Q: A tyrosine lies among leucines and alanines on the helical face of this target, a bacterial transcriptional activator domain-containing protein from Gammaproteobacteria.

The target's sequence is MFAEHLKALDLARDGQWEASHEIVQAHSDSFSSLIHAYLHRVEGDQSNAAYWYRRADEEVCQLSPEAELLSLYERCAQAGI

The starting minibinder's sequence is MTTKQKIEFTIALIKIFSRALANLIDKVIESGEFTPKDRKHYSKIVQQLADLNKDLIKLVIKWIRQGGNDN

The two are predicted to dock like this:
């Protein structure tokens, strides 16, 4: 999963929302769901974001989008998921 | 994000993945095993760092051409 999570994060960073979304939509693990929540939060779909944060067993993130993205990279790299 | 902000973010990512690489190697040394999974993980981290360094150089060149101005 590490390579797929990292690819989804790279695409999100580069503004490739649809391509990133396609990756995380294809997976049901909690970290893919967390990235999925981030994507909907960034696009402003708060109710969809809340659904995916819940699927990830996480609270809705209160950080700036840039800070959240950086934290997702840190978790991805540390977990080796 | 401004060009300077992109530089700062790219540096932060380089630091994150450099730490991850060091941690992976420490784990390999401690276990005495470099499994196929570890080798695949190592290769991906190394490639990520290579790509980030290429991004960083492009951003720095762009920032210098802008006279050090953020746009």
């Amino acid at each position: 999963m590490f390579a797929e999570h990292l690819k989804a994060l790279d695409l999100a960073r580069d503004g490739q929302w649809e391509a990133s979304h396609e990756i995380v939509q294809a997976h049901s693990d909690s970290f893919s769901s967390l990235i999925h929540a981030y994507l909907h939060r960034v696009e402003g779909d708060q109710s969809n974001a809340a659904y995916w944060y819940r699927r990830a067993d996480e609270e809705v993130c209160q950080l700036s989008p840039e800070a959240e993205l950086l934290s997702l990279y840190e978790r991805c790299a540390q977990a080796g998921i | 994000m401004t060009t300077k902000q992109k530089i700062e973010f790219t540096i932060a990512l380089i630091k994150i993945f450099s730490r991850a690489l060091a941690n992976l190697i420490d784990k390999v040394i401690e276990s005495g095993e470099f499994t196929p999974k570890d080798r695949k993980h190592y290769s991906k981290i190394v490639q990520q760092l290579a790509d980030l360094n290429k991004d960083l150089i492009k951003l720095v060149i762009k920032w210098i051409r802008q006279g050090g101005n953020d746009n």

How do they meet?

A: Every structure and effect here is predicted, and none is measured. The binder's first helix lays F9, L13, I16 and F17 across the target's L70, Y73 and their neighbors. Its second helix covers the target's F2 and L6, with Q48 hydrogen-bonding to the target's D10.

Q: In the first trial, do D38Q and Q48E give better affinity than the starting design has?

A: No, predicted affinity is about equal, so the start remains the running best. Binder position 38 makes no lasting contact either way. E48 still rests on the target's L6, but trades the hydrogen bond for a like charge beside D10. New contacts elsewhere, including binder K27 with target I81, may compensate.

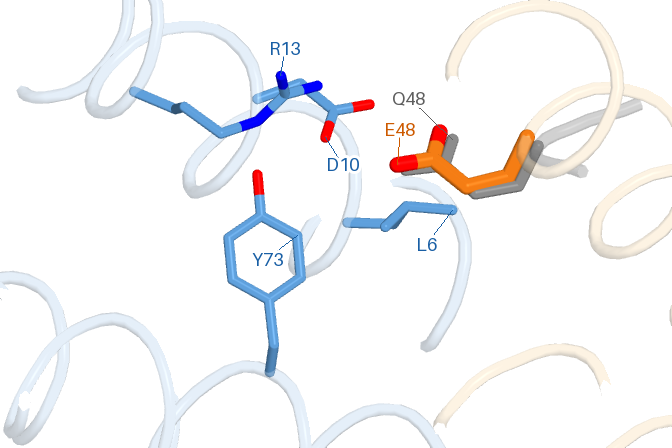
Q48E beside the target's L6, D10, R13 and Y73, with the old side chain gray, the new one orange and target residues blue. Throughout, dashed lines are the polar contacts of just the one model drawn; the text goes by what most predictions agree on, which may be fewer bonds.

Q: True or false: F9L with I16R changes binding very little.

A: False; predicted binding deteriorates sharply. The binder's F9 lies against the target's R13, L69 and L70, and I16 against L70 and E74. Neither replacement keeps a stable contact, and the binder shifts. A smaller side chain and a new charge probably suit this largely nonpolar patch poorly.

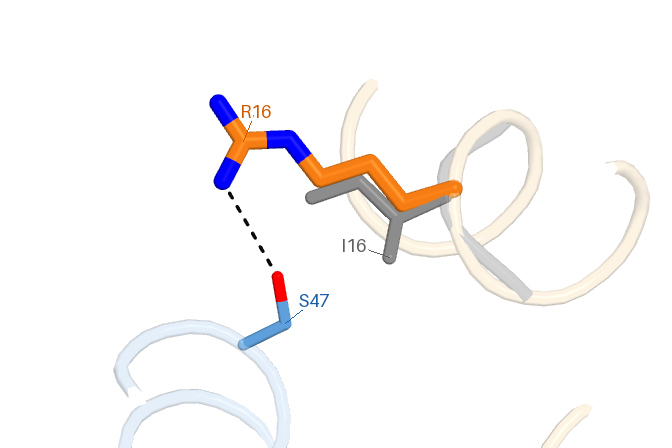
I16R with the target's S47, the old binder superimposed on the new pose.

Q: Do I16L and R19M leave binding unchanged?

A: No, predicted binding goes down. The binder's L16 reaches the target's L70 and E74 as isoleucine does, while position 19 goes from grazing E74 to grazing Q78. The binder's M1 leaves the target's E66, but new hydrogen bonds form elsewhere, so the contacts offer no clear explanation.

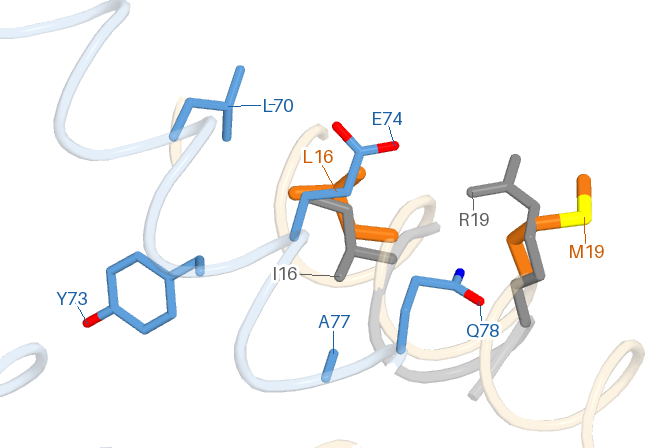
I16L and R19M near the target's L70, Y73, E74, A77 and Q78.

Q: How do A20G and Q48N change binding?

A: They erode it severely in the prediction. The binder's A20 sits on the target's A77, which glycine only brushes, and the shorter N48 keeps L6 but loses the bond to D10. The binder's A12 and L13 also leave the target's L70. Glycine's flexibility may loosen the first helix.

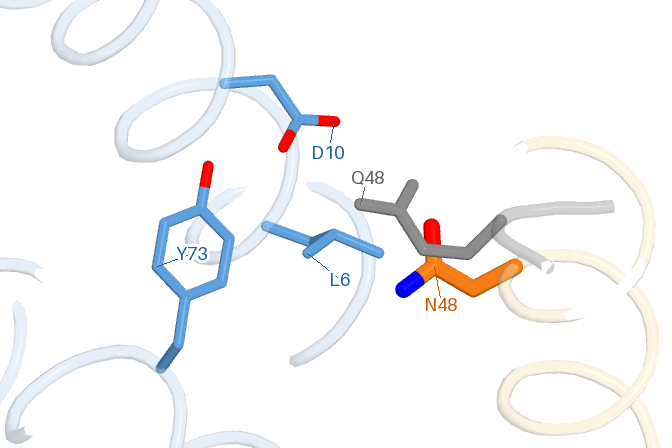
Q48N beside the target's L6, D10 and Y73.

Q: Do I16A and F17L give better affinity than the running best has?

A: No, predicted affinity is far poorer. In the running best, the binder's I16 covers the target's L70 and E74, and F17 spans L6, Y73 and A77. With both made smaller, no reliable arrangement emerges, perhaps because too much nonpolar surface is gone.

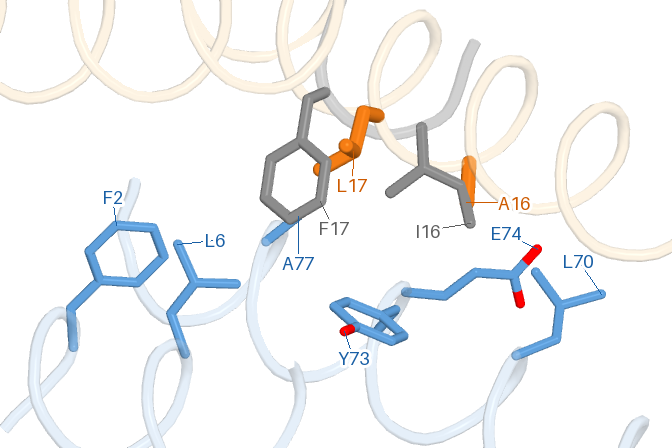
I16A and F17L with the target's L6, L70, Y73, E74 and A77.

Q: True or false: I16T with F17I makes little difference.

A: False; predicted binding deteriorates greatly, and the binder's placement is again uncertain. Threonine brings a hydroxyl to where isoleucine meets the target's L70, and isoleucine at 17 lacks the flat ring that meets Y73. Either could be responsible.

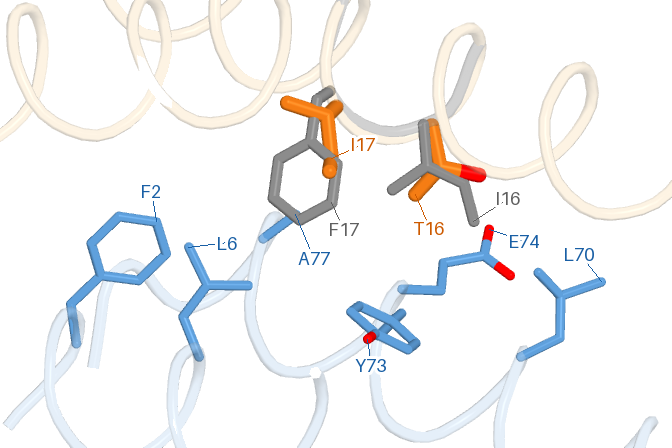
I16T and F17I superimposed on the earlier pose, near the target's L6, L70, Y73 and A77.

Q: Do Q48F and D55G leave binding unchanged?

A: No, predicted binding goes far down. Phenylalanine cannot make the binder's Q48 hydrogen bond to the target's D10, and glycine removes an acid that grazes the target's R13 while possibly weakening the second helix. No dependable complex emerges to show the new contacts.

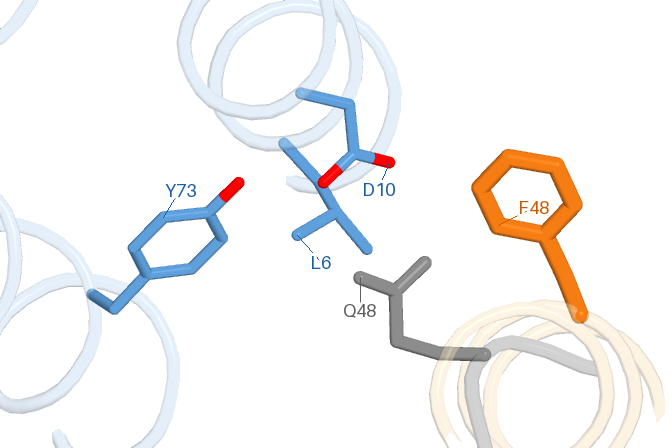
Q48F superimposed on the earlier pose, beside the target's L6, D10 and Y73.

Q: What do F9L and F17Y do to binding?

A: They erode predicted binding heavily. The binder's L9 keeps the target's R13 but loses L69 and L70, while Y17 keeps A77 but loses L6 and Y73. The bond from binder Q48 to target D10 also breaks. These conservative mutations seem to uncover much of the hydrophobic patch.

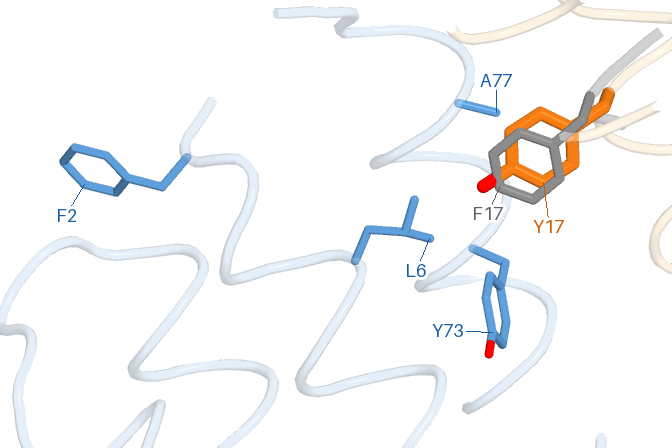
F17Y among the target's F2, L6, Y73 and A77.

Q: Do A20K and Q48L give better affinity than the running best has?

A: No, far poorer affinity is expected. The binder's K20 stays on the target's A77 and adds a hydrogen bond to its backbone. L48 keeps the target's L6 but offers D10 no polar partner. Binder L13 also loses target L70, and F17 loses L6, which may outweigh the new bond.

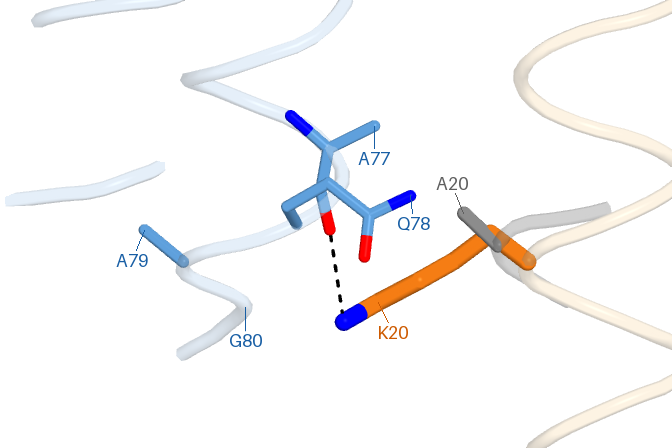
A20K near the target's A77, Q78, A79 and G80.

Q: True or false: A20Q with K44Y hardly changes binding.

A: False; modelled binding deteriorates steeply. The binder's Q20 still meets the target's A77. Position 44 gives up the target's F2 and A3, keeps L6 and hydrogen-bonds to D10. The binder shifts, with F9 leaving the target's R13 and L69, so the added bulk may disturb the fit.

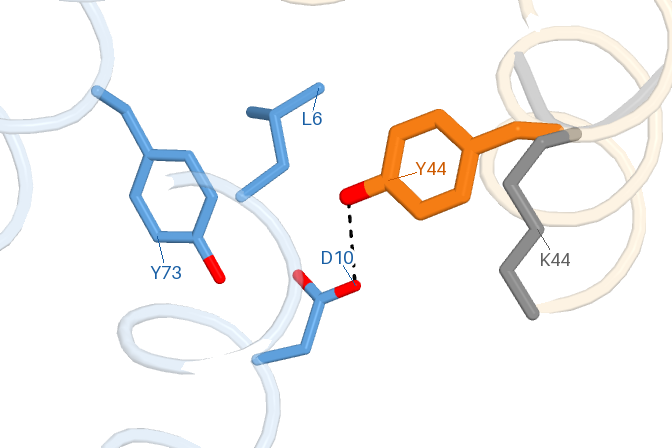
K44Y with the target's L6, D10 and Y73, the old binder superimposed on the new pose.

Q: Do P36E and K44I leave binding unchanged?

A: No, predicted binding goes up, and both mutations enter the running best. The binder's I44 keeps the target's F2 and A3, releasing L6, and plausibly suits these nonpolar residues better than lysine. The target's R13 gains contact with binder L13 and a salt bridge with binder D55. Position 36 has no persistent contact, though replacing proline could steady the second helix, so neither mutation alone earns the credit.

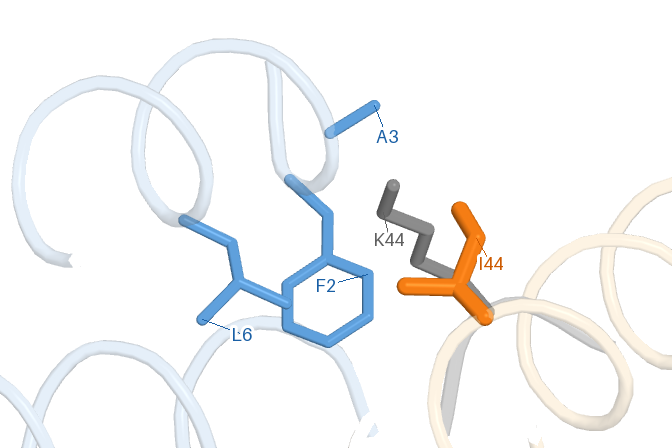
K44I beside the target's F2, A3 and L6.

Q: How do F9S and F17Y change binding from this new running best?

A: They erode predicted binding drastically. The binder's Y17 retains the target's L6, Y73 and A77 this time, but S9 loses R13 and L69 and only skims L70. That points toward the missing ring at 9, without clearing the tyrosine.

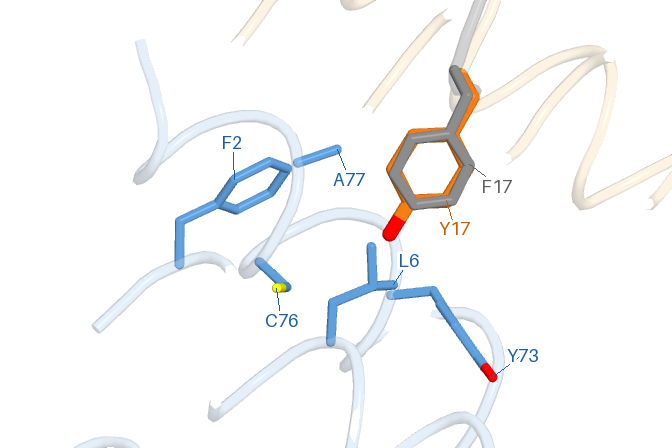
F17Y among the target's F2, L6, Y73, C76 and A77.

Q: Do Q48F and L52I give better affinity than the running best has?

A: No, predicted affinity is far poorer, with no trustworthy placement. The binder's L52 only grazes the target's R13, whereas Q48 meets L6 and bonds to D10. Q48F is common to this trial and the one with D55G, suggesting that a bulky ring fits badly beside that acid.

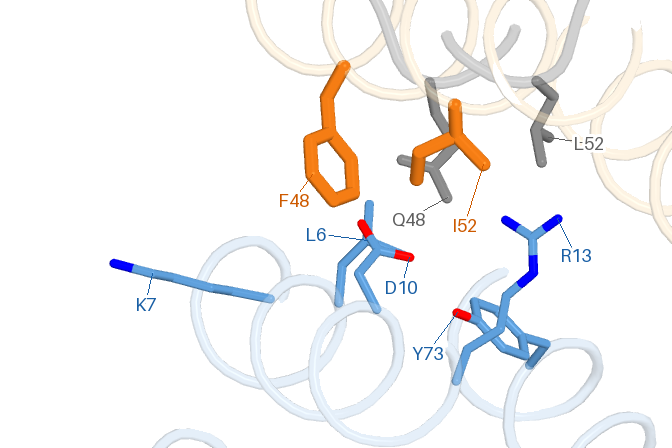
Q48F and L52I superimposed on the earlier pose, near the target's L6, D10, R13 and Y73.

Q: True or false: L13A with F17I changes binding very little.

A: False; computed binding deteriorates sharply. The binder's L13 touches the target's R13, L70 and Y73, but alanine scarcely reaches L70. I17 just brushes the target's L6, losing Y73 and A77. Binder F9 picks up target Y73, apparently too little to fill the gap.

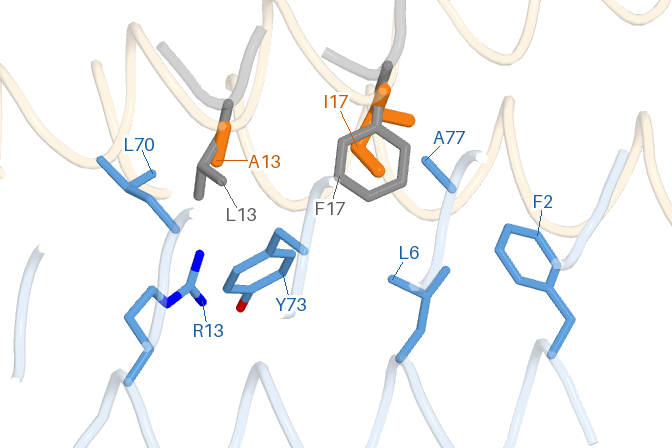
L13A and F17I with the target's L6, R13, L70, Y73 and A77.

Q: Do F17H and Q48M leave binding unchanged?

A: No, predicted binding drops a long way. The binder's H17, smaller and more polar than phenylalanine, only skims the target's L6, Y73 and A77. M48 keeps L6 without bonding to D10, and the target's R13 loses binder L13 and D55. Both helices appear to loosen their hold.

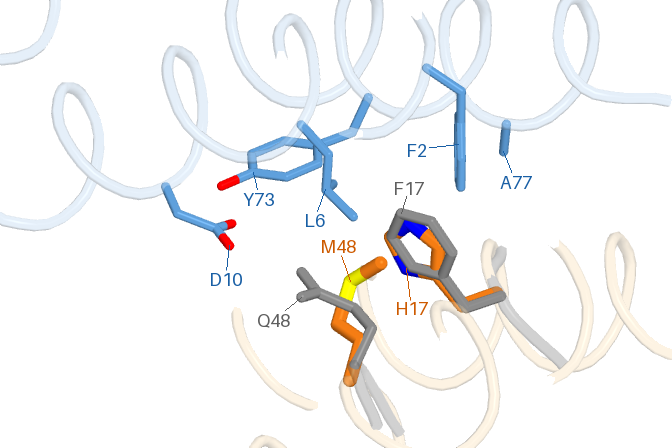
F17H and Q48M near the target's L6, D10, Y73 and A77.

Q: What do L13Q and F17Y do to binding?

A: They erode it greatly in the model. The binder's Q13 keeps only the target's Y73, and Y17 loses L6. The links from binder Q48 to target D10 and from binder D55 to target R13 also vanish. Polar groups are probably costly in this hydrophobic center.

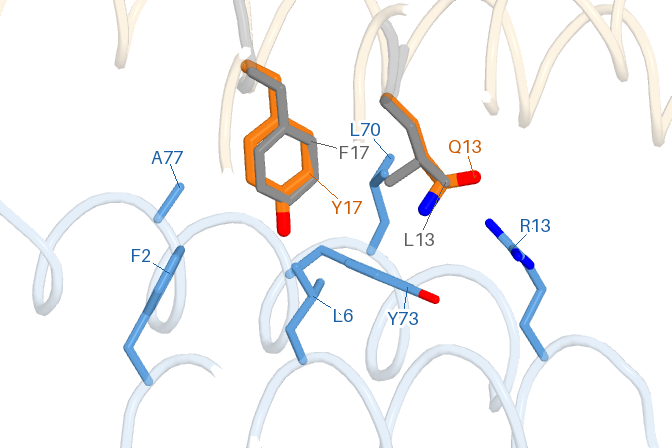
L13Q and F17Y with the target's L6, R13, L70, Y73 and A77.

Q: Do I16V and F17R give better affinity than the running best has?

A: No, predicted affinity is far poorer. The binder shifts, and V16 leaves the target's L70 and E74 for F2, L6, Y73, C76 and A77, roughly the old place of F17. The binder's R17 forms a salt bridge with the target's D10 but nears the positive R13. The arginine may be pulling the helix out of register.

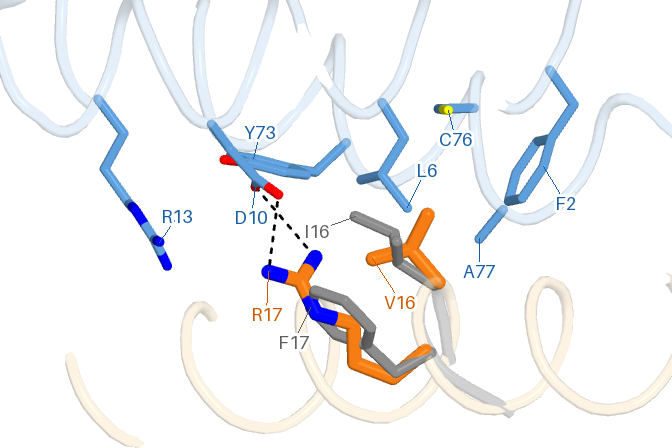
I16V and F17R with the target's L6, D10, R13, Y73 and A77, the old binder superimposed on the new pose.

Q: True or false: D38Q with V60I changes binding very little.

A: False; predicted binding improves, and both mutations are kept. Neither binder position holds a contact with the target before or after. The binder's A20 gains the target's I81, but the contacts leave the cause unclear, and any effect through the binder's fold or charge is conjecture.

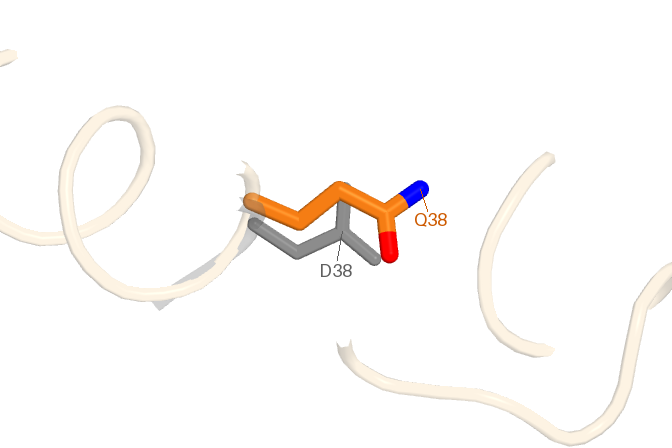
D38Q, with no target residue near enough to be drawn.

Q: Which design is best overall?

A: The one carrying P36E, D38Q, K44I and V60I, which is predicted to bind far better than the start, with a confidently modelled interface.

Its sequence is MTTKQKIEFTIALIKIFSRALANLIDKVIESGEFTEKQRKHYSIIVQQLADLNKDLIKLIIKWIRQGGNDN

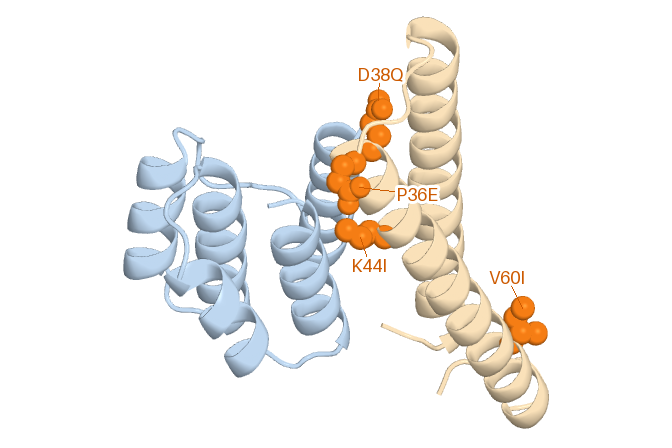
The final complex, with the target pale blue, the binder pale orange and the side chains that differ from the start as orange spheres.

Q: What does this target want from a binder?

A: The predictions favor large hydrophobic side chains on the binder's first helix: F9 against the target's R13, L69 and L70, L13 against R13 and Y73, I16 against L70 and E74, and F17 across L6, Y73 and A77. Alanine suits binder position 20, which joins N23 and K27 at the target's I81.

On the binder's second helix, they favor H41, I44 and I45 around the target's F2, and D55 opposite R13. Position 48 seems to want a polar side chain of glutamine's length beside the target's L6 and D10, and glutamate's showing suggests that the hydrogen bond itself is dispensable.

Because the mutations come in pairs, each preference is an inference. The predictions disfavor shrinking the first helix's hydrophobic residues or making them polar, placing rings at 44 or 48, and accepting a new hydrogen bond or salt bridge at the cost of the nonpolar fit.